Scientist: The binder covers a helix and the long loop after it on DNA polymerase III subunit chi, from Nitrosomonadales.

The target: MTSIGFYFNVVDKPALVNQLVQKALRQHRQATLYTSDEASANQLSESLWQFEPTAFNANVLAHHPFASRTPVLLTWQTEHMQQDDILINLQASQLTVFSRFKHLFELVGLEDEDKSEARKRFMFYRDRGYEIKSVDMLKKSI

The starting 65-residue binder, whose residues are the ones mutated: QISKRSFTEEDFEKMKENFKKQISFLKEILSSPEVSSEEKLKMAELQARHLRRMLEAFDEIVNLN

A model of the two together, with the target as the first chain:
Amino acid sequence: MTSIGFYFNVVDKPALVNQLVQKALRQHRQATLYTSDEASANQLSESLWQFEPTAFNANVLAHHPFASRTPVLLTWQTEHMQQDDILINLQASQLTVFSRFKHLFELVGLEDEDKSEARKRFMFYRDRGYEIKSVDMLKKSI
Amino acid sequence: QISKRSFTEEDFEKMKENFKKQISFLKEILSSPEVSSEEKLKMAELQARHLRRMLEAFDEIVNLN
């Protein structure tokens, strides 16, 4: 059953994503990053490559020929999801395929619209009995 | 224990291993007929930029004398 983590009051989503990806890679895990569009996927991909000079955050888009041998994949299209380990949701919409993954991370920014949409997703998971852990990023440093 | 020297022998070995992985990854992409010339160039540019930043970080740390 998928375990769910909600990170609230995230000031810098790309920075948190990079930290979560580095942790996943240290644990020899796989991560799928679900973005809103191609432009944001490409921007996040470049950020992962450049985030920390001493790190190797190898990643490609999920439709790339190397996708099957790359642990970190980015997509804005659910039909290209081929992993079942970690899903990081960077969209506002409910992602029904999340249950295929062992772990789901939800990242909620400071804007009221983002919080409102995230509240709907939180209630959806809670009402269905999923285990949810919440972290308030304003009260915790990583 | 808590010192301003954050760069250790373990950090150096990690950087060397990551450098090797990055070169191997790039070689695999450049040699793959499945990858377009445009994508090969894009990946090479990203890899070159990252390698440059990695070397700059290493040089900065090594030159703390």
């Amino acid at each position: 059953m998928t375990s769910i983590g909600f990170y609230f009051n995230v000031v810098d989503k790309p920075a948190l994503v990079n930290q979560l990806v580095q942790k996943a890679l240290r644990q020899h895990r796989q991560a799928t990053l679900y973005t809103s569009d191609e432009a944001s996927a490409n921007q996040l991909s470049e950020s992962l490559w450049q985030f920390e000079p001493t790190a190797f955050n190898a990643n490609v888009l999920a439709h790339h020929p190397f996708a099957s041998r790359t642990p970190v994949l980015l997509t804005w299209q659910t039909e290209h999801m081929q992993q079942d380990d970690i899903l990081i949701n960077l969209q506002a919409s409910q992602l029904t395929v999340f249950s295929r993954f062992k772990h789901l991370f939800e990242l909620v920014g400071l804007e009221d619209e983002d919080k409102s949409e995230a509240r709907k997703r939180f209630m959806f998971y809670r009402d269905r009995g999923y285990e949810i852990k919440s972290v308030d990023m304003l009260k915790k440093s990583i | 224990q808590i010192s301003k020297r954050s760069f250790t022998e373990e950090d150096f070995e990690k950087m060397k291993e990551n450098f090797k992985k990055q070169i191997s990854f790039l070689k695999e992409i450049l040699s793959s007929p499945e990858v377009s010339s445009e994508e090969k160039l894009k990946m090479a540019e990203l890899q070159a930029r990252h390698l440059r930043r990695m070397l700059e970080a290493f040089d900065e740390i090594v030159n703390l004398n």

Colleague: Its two helices lie against that surface. All structures and binding effects here are computed, not measured.

Scientist: The first step combines V35→H, E39→T and R53→Y. V35 touches target F66, E39 hydrogen-bonds to target H64, and R53 to the backbone of target Q50. Does binding stay intact?

Colleague: No, predicted binding is impaired. No reliable pose emerges, so we can't single out a mutation.

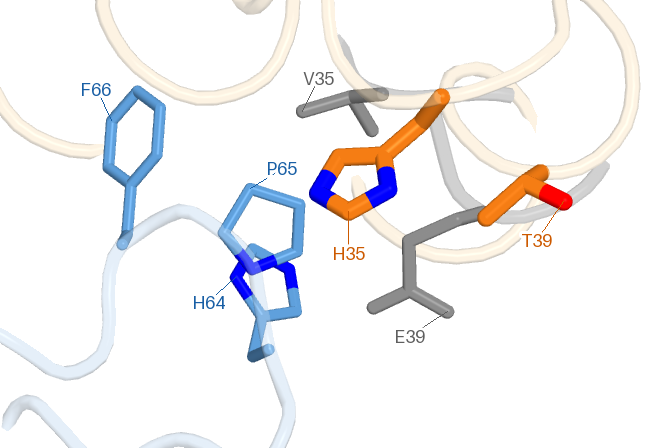
V35→H and E39→T overlaid on the earlier pose near target H64, P65 and F66, with old side chains gray, new ones orange and target residues blue. Here and below, any dashes link polar atoms that lie close in one sampled model; some don't hold up in repeat predictions, and the text doesn't count them.

Scientist: Would N18→Y, K21→L and S32→V disrupt binding? N18 bonds to the target's T54 backbone, N18 and K21 touch its F56, and S32 its F66.

Colleague: Yes, disruption is predicted, and the placement is again uncertain. Losing N18's hydrogen bond may contribute.

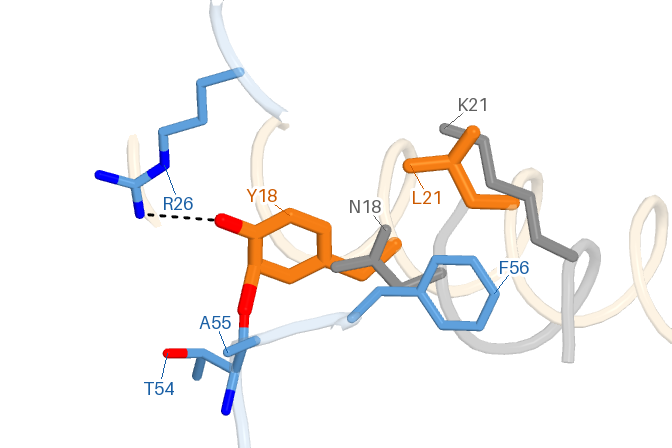
N18→Y and K21→L near target T54, A55 and F56.

Scientist: Q47, in the second helix, rests on target W49. Is Q47→I likely to make the binder stickier?

Colleague: Yes, it's predicted to be stickier, and becomes the best design so far. Isoleucine keeps that contact, and its nonpolar surface probably suits the tryptophan ring better than an amide does. Binder F7 and M15 also gain contact with target P53.

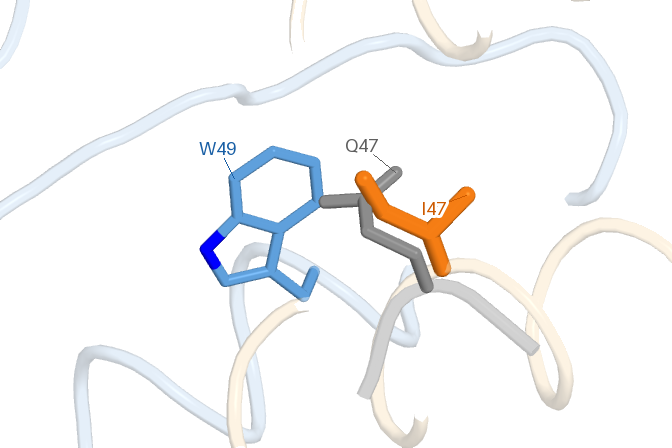
Q47→I beside target W49.

Scientist: M15 touches target P53 and T54. L46 touches target E46 and W49, with a backbone bond to target Q50. Is binding worse or better with M15→I and L46→I?

Colleague: Far worse in the prediction, with no dependable pose. Isoleucine branches close to the backbone, which might fit poorly at either site.

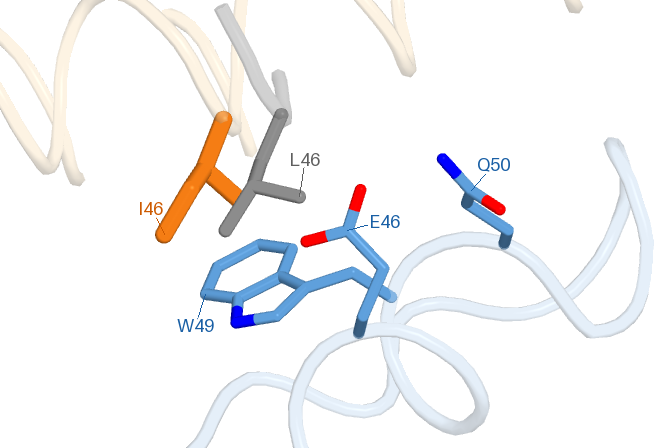
L46→I near target E46, W49 and Q50.

Scientist: K42 hydrogen-bonds to target N42. Does K42→R leave binding intact?

Colleague: Yes, and it improves predicted binding, so we keep it. Arginine only grazes target S45, while binder H50 gains contact with target Q50. Those contacts don't clearly explain the gain.

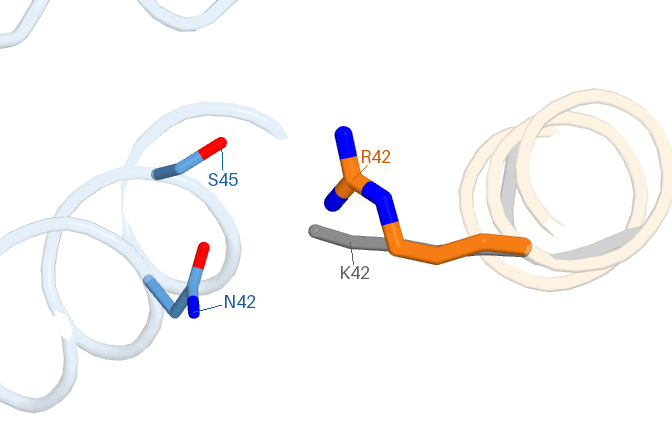
K42→R near target N42 and S45.

Scientist: Q22 lies against target F56 and E34 against target P65. E28 touches target F66 and forms a salt bridge with target R69. Would Q22→Y, E28→W and E34→L disrupt binding?

Colleague: Yes, severely, as modelled. Tyrosine adds contacts with target W49 and A55, and the other two still touch their rings, but the salt bridge goes. Added bulk or lost charge could be responsible.

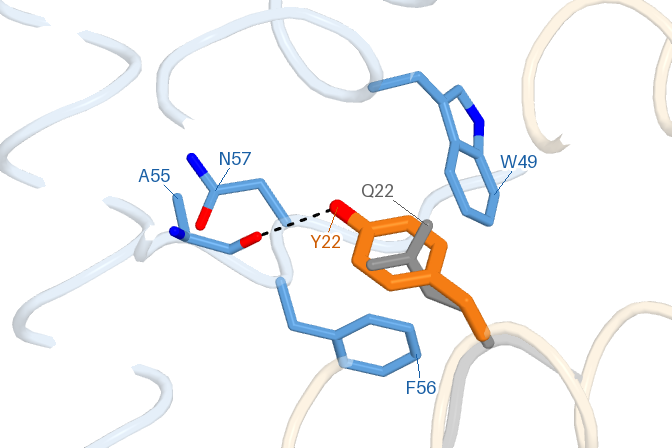
Q22→Y near target W49, A55 and F56.

Scientist: K27 has no lasting contact, I29 touches target F66, and R53 bonds to the backbone of target Q50 and F51. Are K27→R, I29→V and R53→E likely to make it stickier?

Colleague: No, less sticky is the prediction. R27 stays uninvolved, V29 still meets F66, and E53 merely brushes target Q50. Glutamate can't donate hydrogen bonds as arginine does, which may be part of the cost.

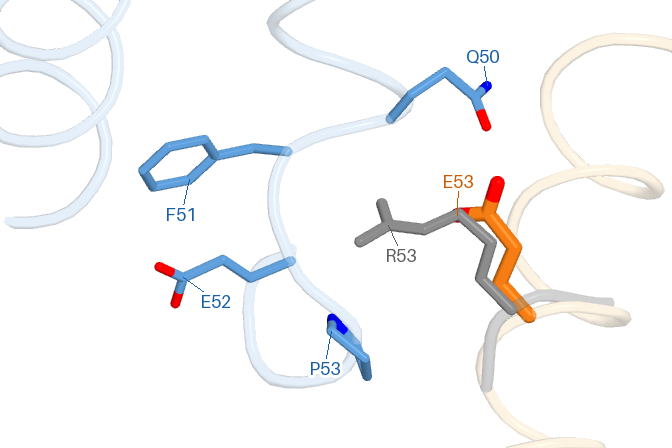
R53→E near target Q50, F51, E52 and P53.

Scientist: V35, in the binder's connecting loop, touches target P65 and F66. Worse or better with V35→L?

Colleague: Predicted binding is worse. Leucine keeps P65, but both it and binder S32 lose F66. The compact valine probably lets this loop sit closer.

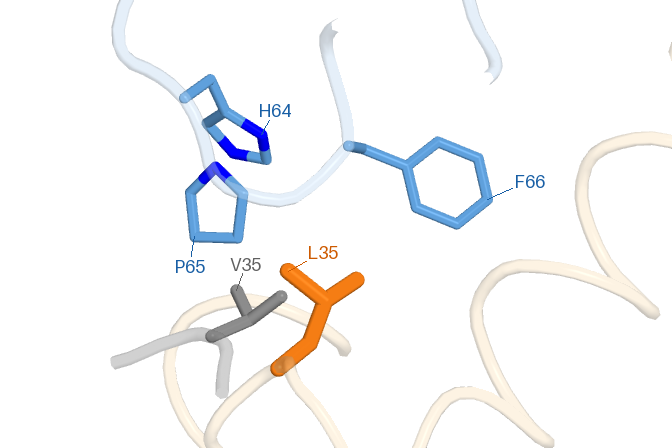
V35→L near target H64, P65 and F66.

Scientist: M54 rests on target P53. Does M54→F leave binding intact?

Colleague: No, it greatly impairs modelled binding. Phenylalanine finds no stable contact, and binder H50 loses bonds to target Q50 and E52. A rigid ring perhaps can't settle where flexible methionine does.

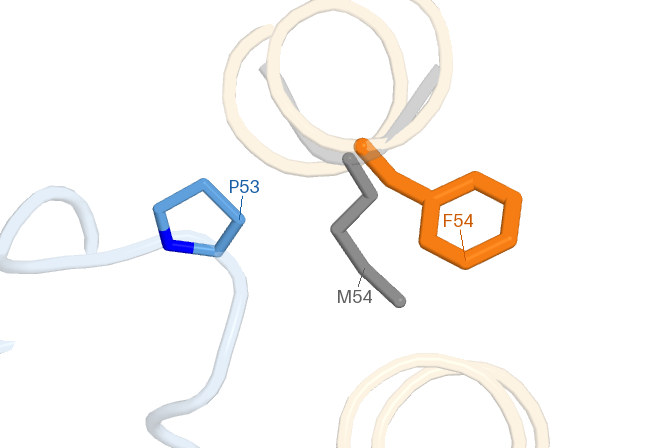
M54→F near target P53.

Scientist: Would M15→I with H50→Q disrupt binding? M15 touches target P53 and T54. H50 contacts target W49, Q50 and P53, and bonds to the target's E52 and A55 backbone.

Colleague: No, the pair enhances predicted binding, and both carry forward. I15 keeps methionine's contacts. The glutamine retains only the E52 bond, while binder N18 switches its bonding from target T54 to P53 and A55. We can't divide the credit, but L46→I now looks the likelier problem in the earlier pair.

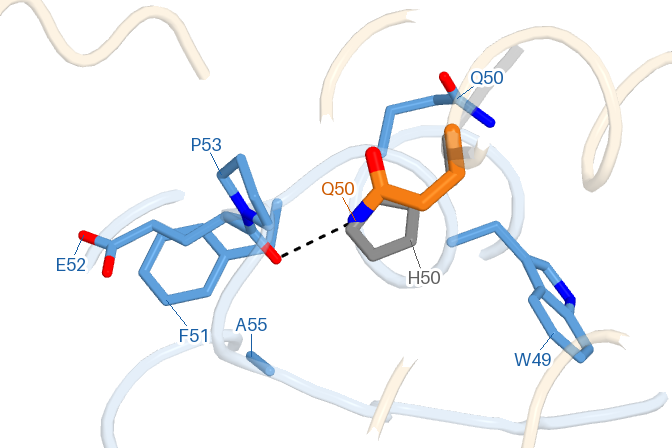
H50→Q near target W49, E52, P53 and A55.

Scientist: D11 touches target T54, E28 now touches only target F66, and the binder's Q50 holds that E52 bond. Are D11→M, E28→D and Q50→K likely to make it stickier?

Colleague: Yes, stickier by prediction, making this the best design so far. M11 and D28 keep those partners. K50 bonds to the backbone of target F51, E52 and A55. Its positive amine plausibly suits the carbonyl oxygens there, though the other mutations may contribute.

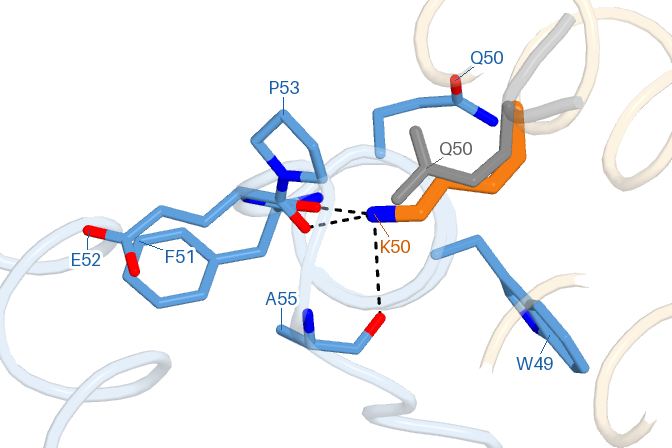
Binder Q50→K near target F51, E52 and A55.

Scientist: E45, on the second helix, has no regular target partner. Worse or better with E45→R?

Colleague: Neither; predicted binding is about the same, so E45 stays. Arginine finds no partner either, which probably explains why reversing the charge matters so little.

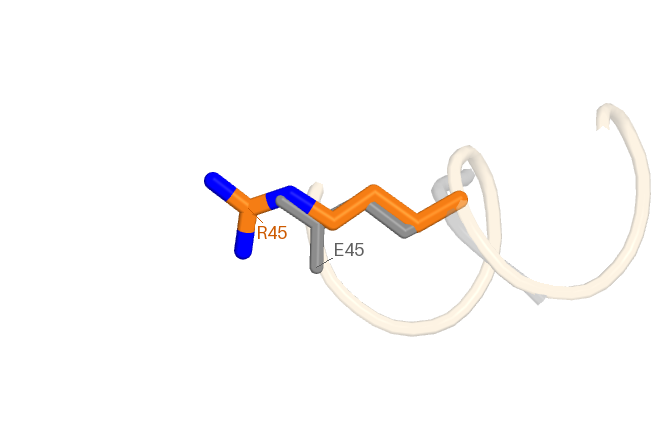
E45→R, with no target residue close enough to draw.

Scientist: Does Q22→Y alone leave binding intact? The glutamine still touches target F56.

Colleague: No, predicted binding falls sharply. Tyrosine adds target W49 and a bond to the target's A55 backbone, but binder N18 loses its P53 and A55 bonds, returning to target T54. The ring may crowd this loop despite touching more of it.

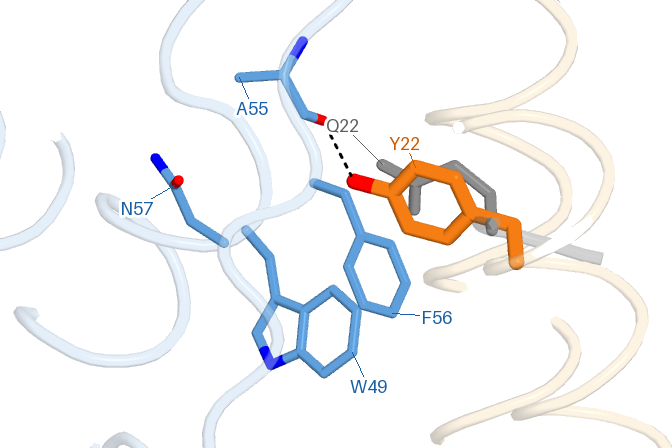
Q22→Y beside target W49, A55 and F56.

Scientist: I47 sits against target W49. Would I47→V disrupt binding?

Colleague: Yes, heavily, in the prediction. Valine still reaches W49, but binder L46 loses target E46, and V35 loses target P65. Being one carbon shorter, it probably fills the space less well.

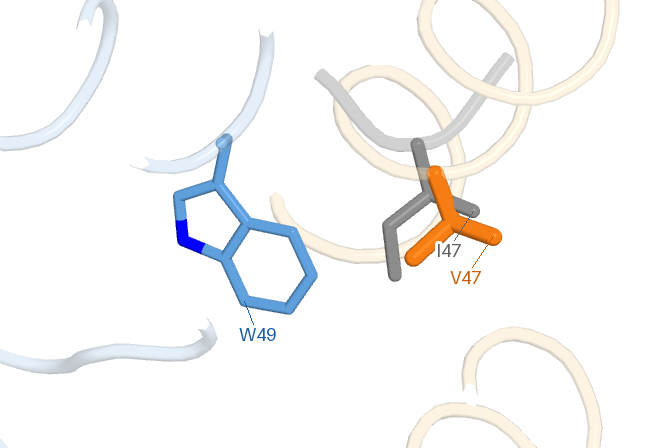
I47→V beside target W49.

Scientist: With Q22 on target F56 and R53 on target Q50, is Q22→Y plus R53→E likely to make it stickier?

Colleague: No, it's expected to be far less sticky. Tyrosine spreads to target N57 and A58, N18 again loses those two bonds, and E53 scarcely reaches target P53. Tyrosine alone was already costly, so glutamate's share is unclear.

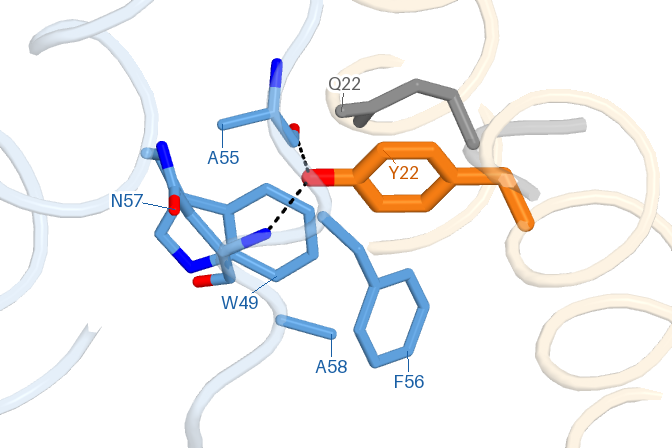
Q22→Y near target W49, F56, N57 and A58.

Scientist: And R53→W alone, replacing the arginine against target Q50: worse or better?

Colleague: Much worse, as computed. Tryptophan touches target Q50 through P53, yet N18 loses the same bonds and binder S32 loses target F66. Its bulk may shift the binder, and the lost positive charge could matter too.

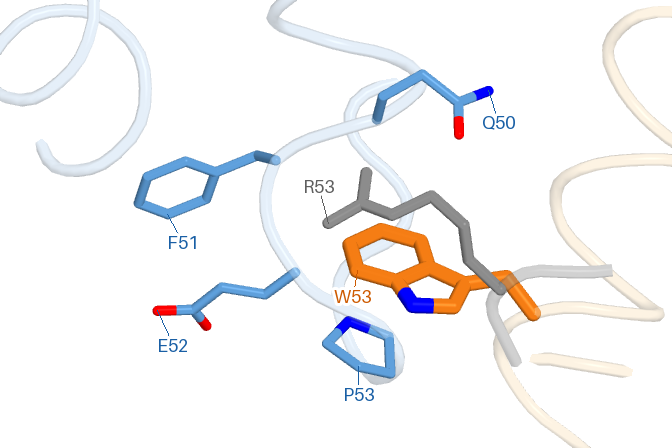
R53→W near target Q50, F51, E52 and P53.

Scientist: Which design is best overall, then?

Colleague: The one carrying D11→M, M15→I, E28→D, K42→R, Q47→I and H50→K. It has a confidently modelled interface and far better predicted binding than the start.

Its sequence: QISKRSFTEEMFEKIKENFKKQISFLKDILSSPEVSSEEKLRMAELIARKLRRMLEAFDEIVNLN

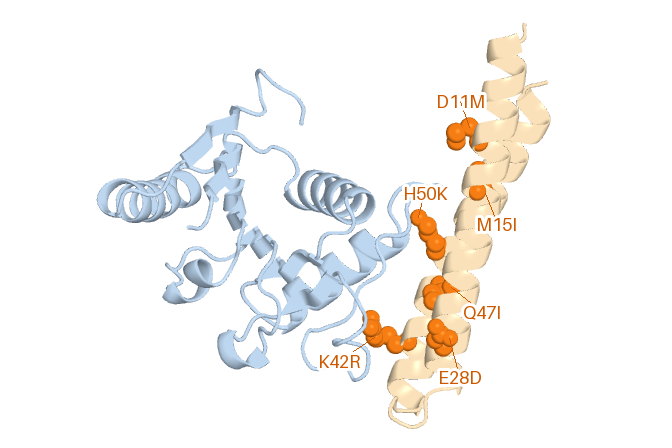
The final complex, with the target pale blue, the binder pale orange and side chains changed from the start as orange spheres.

Scientist: What does this target want from a binder?

Colleague: The predictions favor closely fitting nonpolar side chains on its rings: binder I47, with F25, M43 and L46, on target W49; M54 on target P53; and compact V35 on target P65 and F66. They also favor hydrogen-bond donors, binder N18 and K50, facing the loop backbone between target F51 and A55, although neither was tested alone. Binder R49 pairs with target E46, and E39 with target H64. Keep glutamine at binder position 22 and arginine at 53. Avoid the aromatic replacements tried at 22, 53 and 54, valine at 47 and leucine at 35. Here a side chain that touches more of the target often brings weaker predicted binding.